Design review of a minibinder against ecotin

Target, ecotin: MRPFLLLACLATASFAAEPVKRPDDDSHWQKAYPAAAAGMKRIVIHLDAQTDEFAWKVELSVGKEMETDGVNRMGGGAKIEEKTVEGWGFNYFEAKAQGGTFSTRIGVPPGAPKVTRFVTMAGTGPVRYNSRLPLVVYVPEGLEVRYRLWKAEPETRQAKEG

Starting design, a minibinder of 77 residues: MKLSKAEKELVMKLRRAYYDNQNGERMLEEAFNILAEKYGIPVEEVYKKADKIVKGALDTDTPEEVMEFLKKLLLEN

The predicted pose of the binder on its target:
């Protein structure tokens, strides 16, 4: 047995042997996140634990179902910001109606059927995957939140000089 | 009493450490080194109380009360 391994085990054991575990109950994050203000609702997304959460990202979309012409893309009309709970440092997102909406202008034949789709009004870029805390999003009552998971390939590829 | 920016950040590191799957160990190490320096004690003494430190940071309401708790915990013999 090498003295270095014993000393490293003792130092690591003092830090890592005492359980640095995610708390089992929800009381701490629940008390940290504020209640939704009037006209808003709080959306809570719980992520499943993954073996390598660094390989995953979450894409958030705020919007609603609406009838569309099925041809044109629609968007805008909301903004989403990332904020931090004072005193706790937990991140959350807040969406609000803001700005104009847009639509592309591809011609649609008269009488063409309408299609109900979820129209994204605001979104985030990739957000860290962390199953130890919920993703918390505050949105106006009339809006909904959807999310998509992204998983990276396990290996990187060498880029070549050009 | 008002906390410095550094003290506010220390409390948030302690509160986030068990919840941050990417940076939690680093946050805890940084926080413990800060506490050791702040109170002039060996960092090994801080590590002996790691569970009490983190539990106190999570259970206590305000960052100011967390700092008072930590002062009492770490300066008692």
């Amino acid at each position: 047995m090498r003295p270095f391994l014993l000393l490293a085990c003792l130092a690591t054991a003092s830090f890592a042997a005492e359980p640095v575990k995610r708390p089992d109950d929800d009381s701490h994050w629940q008390k940290a996140y504020p209640a939704a203000a009037a006209g808003m609702k709080r959306i809570v997304i719980h992520l499943d634990a993954q073996t390598d959460e660094f390989a995953w990202k979450v894409e958030l979309s705020v919007g609603k179902e609406m009838e569309t012409d099925g041809v044109n893309r629609m968007g805008g009309g909301a903004k989403i910001e990332e904020k931090t709970v004072e005193g706790w440092g937990f991140n959350y997102f807040e969406a609000k109606a803001q700005g104009g909406t847009f639509s592309t202008r591809i011609g649609v034949p008269p009488g063409a059927p309408k299609v109900t789709r979820f129209v994204t009004m605001a979104g985030t870029g990739p957000v860290r995957y962390n199953s130890r805390l919920p993703l918390v999003v505050y949105v106006p009552e009339g809006l909904e939140v959807r999310y998509r998971l992204w998983k990276a390939e396990p290996e990187t590829r060498q880029a070549k000089e050009g | 009493m008002k906390l410095s920016k550094a003290e506010k950040e220390l409390v948030m590191k302690l509160r986030r450490a068990y919840y941050d799957n990417q940076n939690g160990e680093r946050m805890l190490e940084e926080a413990f080194n800060i506490l050791a320096e702040k109170y002039g004690i060996p960092v090994e003494e801080v590590y002996k109380k790691a569970d009490k430190i983190v539990k106190g940071a999570l259970d206590t309401d305000t960052p100011e009360e967390v700092m008072e708790f930590l002062k009492k915990l770490l300066l008692e013999n």

The site on ecotin is made largely of loops. The binder's first helix lays Met12, Arg15 and Arg16 along the target's Gly87 to Phe90, while its Tyr18 and Tyr19 meet the target's Val20 to Pro23. The binder loop that follows, Asp20 to Gln22, faces ecotin's Glu53, Phe54 and the stretch from Arg128 to Arg132. The third helix reaches the target's His28 and Lys31.

All structures and outcomes here are computed, with each verdict resting on a score for the predicted interface and none on a measurement. Each candidate is made from, and compared with, the best design so far, called the working design.

1. Arg16→Asn is far inferior by the score. In the first helix, the arginine hydrogen-bonds to the backbone of ecotin's Gly89 and lies against Gly89 and Phe90, though close to the like charge of the target's Arg128. Asparagine removes that charge but is much shorter, and no reliable complex is predicted. Lost reach may matter in this sequence.

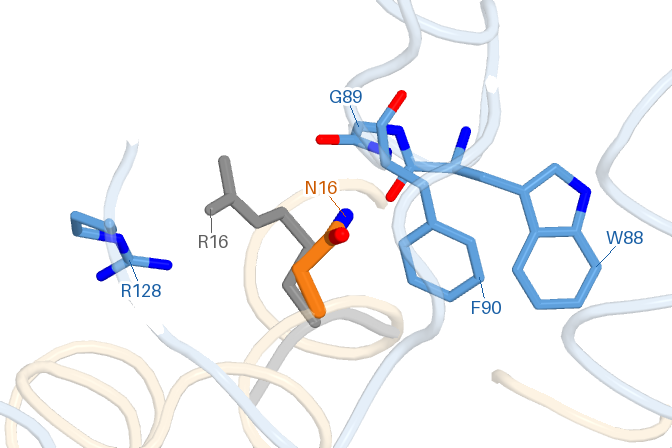
Arg16→Asn overlaid on the earlier pose near Gly89, Phe90 and Arg128, with the old side chain gray, the new one orange and target residues blue. Only one of the repeated predictions is pictured each time, with dashes for its possible hydrogen bonds; some don't hold up in repeat predictions, and the text doesn't count them.

2. Asn21→Ala also scores as far inferior. This loop asparagine hydrogen-bonds to ecotin's Glu53 and the backbone of Tyr129, and rests against Asn130 and Arg132. A methyl group can make neither bond, which may be why the binder can no longer be placed with confidence.

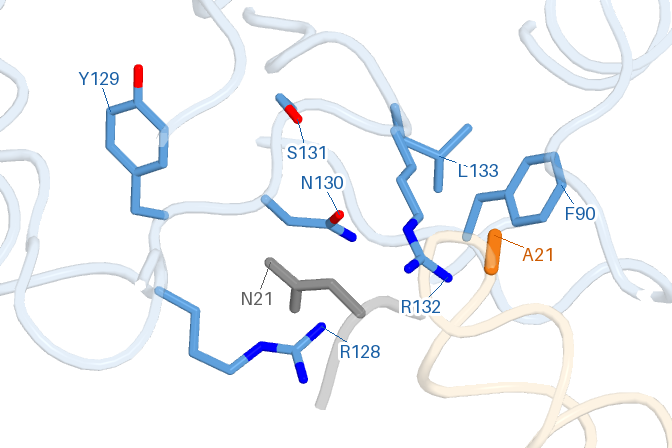
Asn21→Ala on the earlier pose, with the target's Arg128 to Leu133.

3. Asn21→Tyr gives a score far inferior to the working design's. Tyrosine can hydrogen-bond, but its hydroxyl sits at the end of a large ring, probably out of position for the target's Glu53 and Tyr129. The resulting pose is too uncertain to read contacts from.

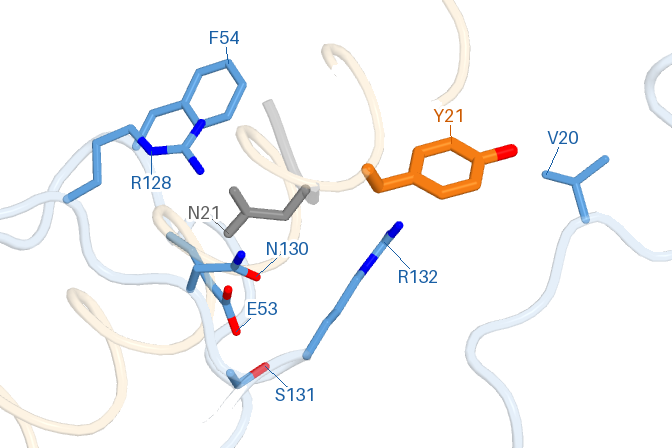
Asn21→Tyr on the earlier pose, near ecotin's Glu53, Asn130 and Arg132.

4. With Tyr19→Asn, the candidate is far inferior by the score. At the end of the first helix, the tyrosine touches ecotin's Arg22, Pro23, Phe90 and Leu133, and its backbone hydrogen-bonds to Asn130. One ring thus joins three separate stretches of the target. A small amide presumably cannot span them, and no dependable pose emerges.

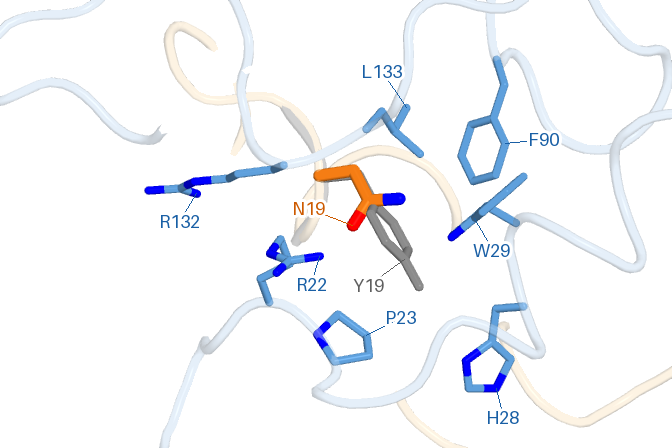
Tyr19→Asn on the earlier pose, among the target's Arg22, Pro23, Phe90 and Leu133.

5. Arg16→Gln is inferior by a wide margin. Glutamine is longer than asparagine and can donate a hydrogen bond, yet the binder's placement is again uncertain. It may fail to reproduce the arginine's fit along ecotin's Gly89 and Phe90. Removing the charge near the target's Arg128 is not enough to help here.

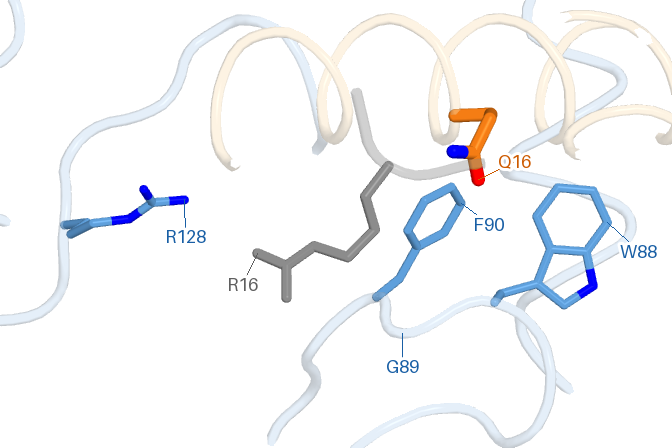
Arg16→Gln on the earlier pose, beside ecotin's Gly89, Phe90 and Arg128.

6. Asn21→Ser proves far inferior by the score. Serine keeps the position small and polar, but one hydroxyl on a shorter side chain is unlikely to bridge the target's Glu53 and Tyr129 as the amide does. The prediction offers no trustworthy arrangement in which to check this.

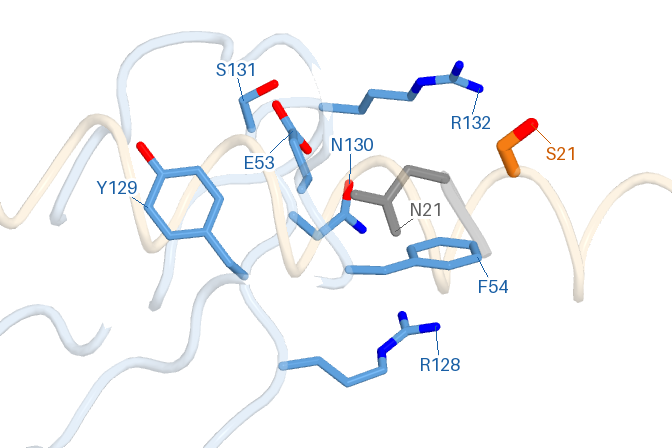
Asn21→Ser on the earlier pose, with the target's Glu53, Tyr129 and Asn130.

7. For Gln22→Met, the score is far inferior. The loop glutamine lies against ecotin's Phe54 and Arg128 and hydrogen-bonds to the latter. Methionine has similar length but no amide, and it leaves the pose unresolved, suggesting that this position needs the polar contact as well as the bulk.

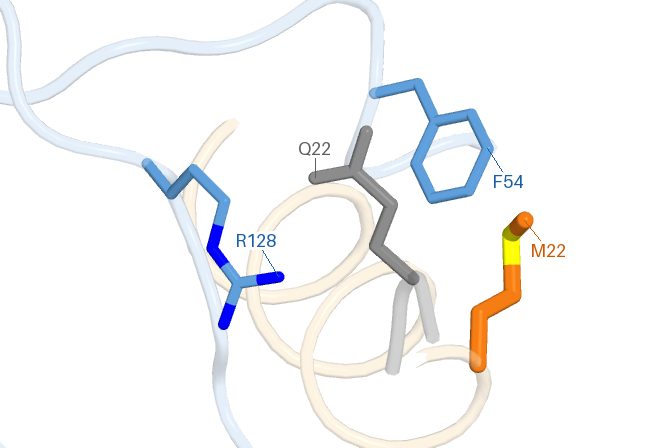
Gln22→Met on the earlier pose, next to ecotin's Phe54 and Arg128.

8. Met12→Lys is superior by the score and becomes the working design. In the first helix, lysine covers the same target residues as methionine, Gly87, Trp88 and Gly89, and the binder's Arg16 gains contact with Trp88. Lysine's hydrocarbon stem can preserve packing while its charged tip may better suit the surrounding water. It forms no salt bridge with ecotin, and the contacts explain the gain only in part.

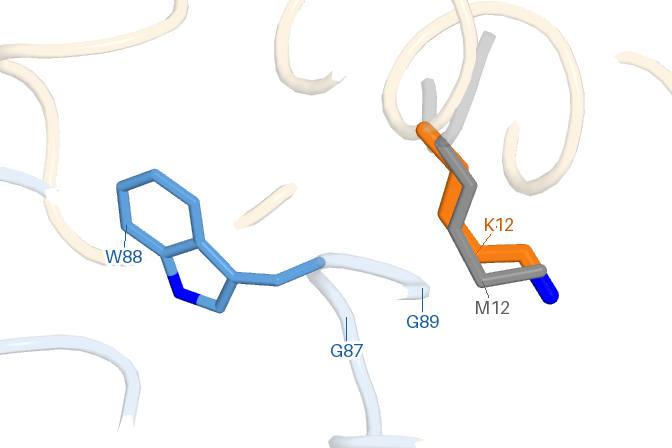
Met12→Lys beside the target's Gly87, Trp88 and Gly89.

9. Tyr19→Gln is far inferior to the new working design. Glutamine reaches farther than asparagine, but it too lacks a broad ring to set against ecotin's Arg22, Pro23, Phe90 and Leu133. No convincing complex is predicted, so added length alone seems not to make up for the lost surface.

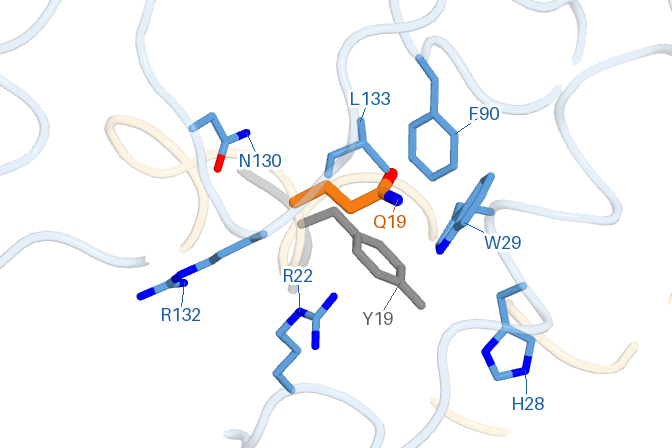
Tyr19→Gln on the earlier pose, near ecotin's Arg22, Phe90 and Leu133.

10. Lys48→Ile leaves the score about level. This third-helix lysine only grazes the target's Phe15, and isoleucine makes no consistent contact with ecotin. The position appears too peripheral for the change from charged to hydrophobic to matter, and Lys48 stays.

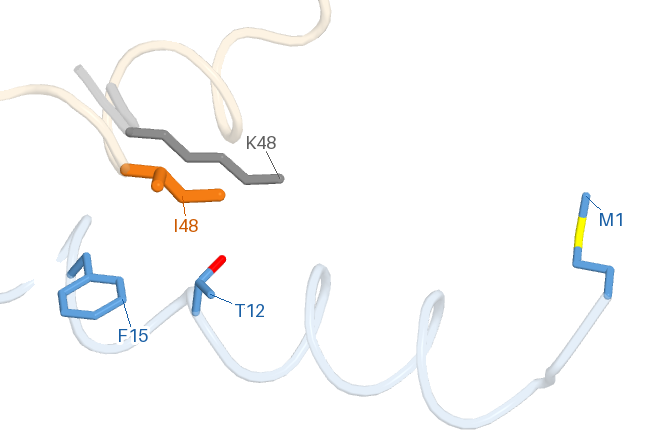
Lys48→Ile with the target's Met1, Thr12 and Phe15.

11. Asp20→Gly comes out far inferior by the score. The aspartate begins the binder's loop and forms a salt bridge with ecotin's Arg128. Glycine removes the charge and also loosens the backbone. Either effect could explain why the prediction no longer settles on a pose.

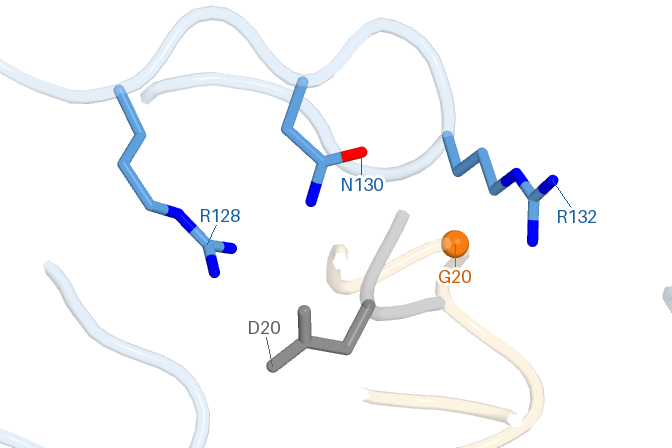
Asp20→Gly on the earlier pose, facing ecotin's Arg128, Asn130 and Arg132.

12. The score ranks Asn21→Leu as far inferior. Leucine resembles asparagine in size and branching, but its side chain cannot hydrogen-bond to the target's Glu53 or Tyr129 backbone. The binder's position becomes doubtful, which suggests that the amide's chemistry is needed along with its shape.

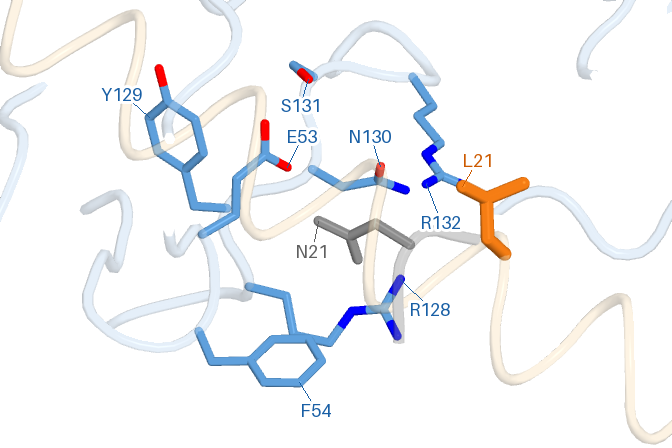
Asn21→Leu on the earlier pose, near the target's Glu53, Tyr129 and Asn130.

13. Arg16→Asn, now made alongside Lys12, is superior by the score and is carried forward. Before the replacement, the arginine rests on ecotin's Trp88, Gly89 and Phe90 but no longer has its original hydrogen bond. Asparagine keeps the Phe90 contact and bonds to the backbone of Trp88, a plausible source of the gain. This candidate differs from the far inferior candidate 1 only at position 12, a helical turn away, so the replacement's value depends on that neighbour. The contacts do not establish how.

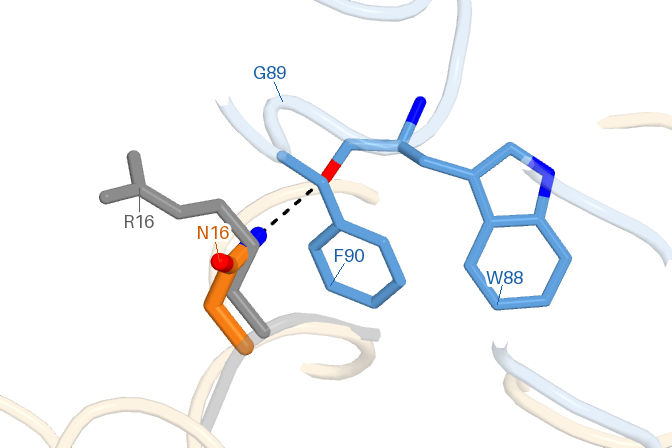
Arg16→Asn beside ecotin's Trp88, Gly89 and Phe90.

14. Tyr18→His is roughly even with the working design. The tyrosine, in the first helix, lies on the target's Val20 and Pro23. Histidine keeps both contacts and also touches Arg22, so a smaller aromatic ring apparently does much the same job. Tyr18 is retained.

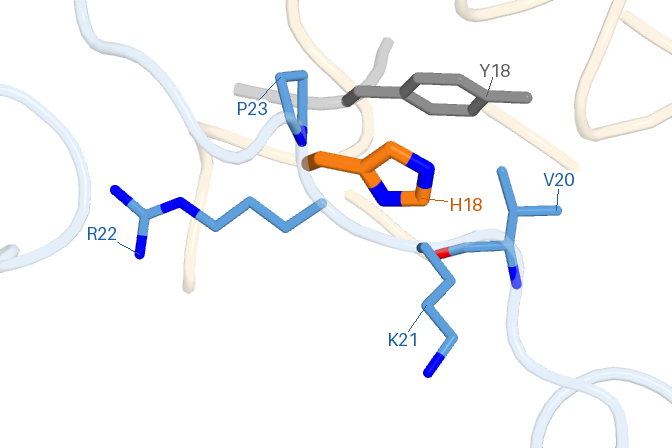
Tyr18→His along the target's Val20 to Pro23.

15. Tyr19→Leu yields a far inferior score. Leucine is hydrophobic and might seem suited to ecotin's Pro23, Phe90 and Leu133, yet it gives no reliable pose. Taken with the two amides tried here, this points to a need for tyrosine's size and flat ring, although a role for its hydroxyl is not excluded.

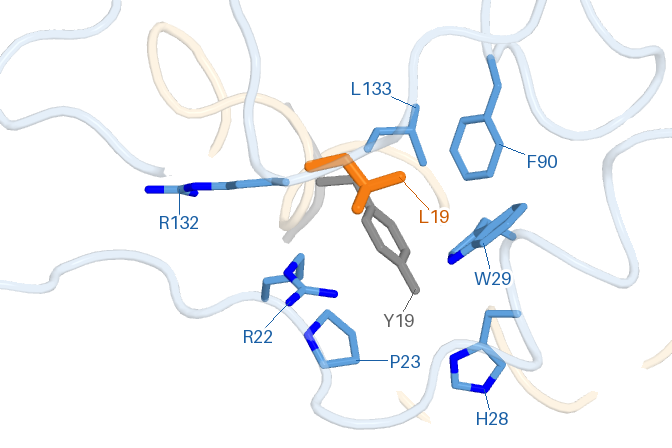
Tyr19→Leu on the earlier pose, among ecotin's Arg22, Pro23, Phe90 and Leu133.

16. Tyr18→Trp is superior by the score and joins the working design. Where tyrosine meets only the target's Val20 and Pro23, tryptophan also covers Lys21, Arg22 and Arg132, and its backbone hydrogen-bonds to Arg132. Elsewhere, the binder's Leu28 regains contact with ecotin's Val20, and its Asp51 forms a salt bridge with ecotin's Lys21. The larger ring probably helps by linking two target loops, though these accompanying contacts may contribute too.

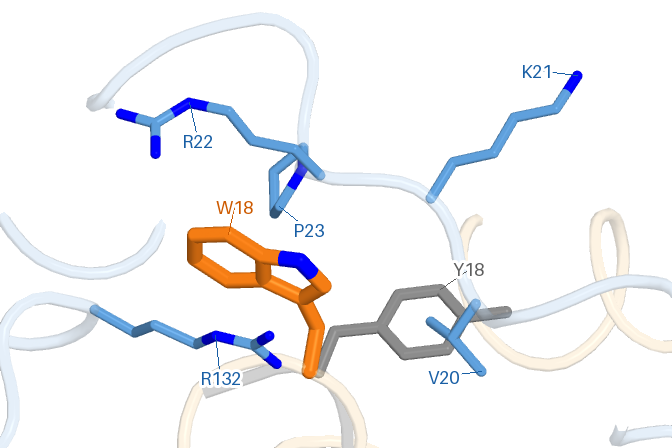
Tyr18→Trp with the old binder laid onto the new pose, near the target's Val20 to Pro23 and Arg132.

17. Asn21→Ser, made in this updated design, is far inferior by the score. This time the contacts can be read: serine hydrogen-bonds to ecotin's Glu53 and Asn130 and touches Arg132, but lacks the bond to the Tyr129 backbone. The binder's Gln22 picks up bonds to the backbones of the target's Glu53 and Tyr129. Meanwhile, the binder's Trp18 loses its packing and hydrogen bond with ecotin's Arg132, and its Tyr19 trades the target's Pro23 for Trp29. The shorter side chain seems to shift the surrounding interface at a cost the new bonds do not repay, and Asn21 stays.

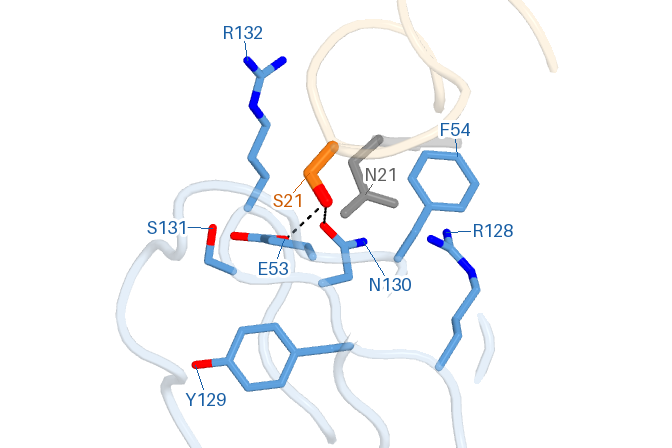
Asn21→Ser with ecotin's Glu53, Tyr129, Asn130 and Arg132.

The best design overall is candidate 16, which carries Met12→Lys, Arg16→Asn and Tyr18→Trp. It is far superior to the starting design by the score, and its interface is predicted with confidence.

Final design: MKLSKAEKELVKKLRNAWYDNQNGERMLEEAFNILAEKYGIPVEEVYKKADKIVKGALDTDTPEEVMEFLKKLLLEN

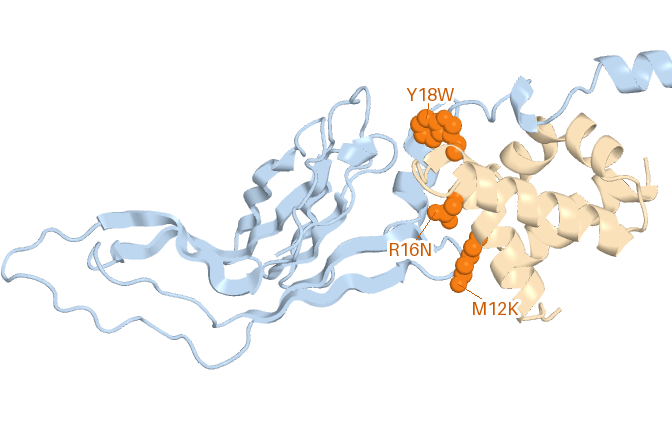
The whole final complex, with ecotin pale blue, the binder pale orange and the side chains that differ from the start as orange spheres.

The predictions favor keeping the binder's Tyr19 to Gln22 intact. Position 19 calls for a large aromatic side chain against ecotin's Pro23, Phe90 and Leu133, and amides or leucine fare badly there. Asp20 and Gln22 supply an acid and an amide for the target's Arg128, so glycine at 20 and methionine at 22 are best avoided. Position 21 favors asparagine, bridging ecotin's Glu53 and the Tyr129 backbone, over alanine, serine, leucine or tyrosine.

Along the first helix, the predictions favor a broad tryptophan ring at 18, lysine at 12 against the target's Trp88 and Gly89, and asparagine at 16 bonding to the Trp88 backbone. The last two belong together, since asparagine at 16 scores poorly beside Met12. The binder's Arg15, Asp51, Leu58, Asp59 and Asp61 add modelled polar contacts whose importance is untested, while position 48 appears to contribute little.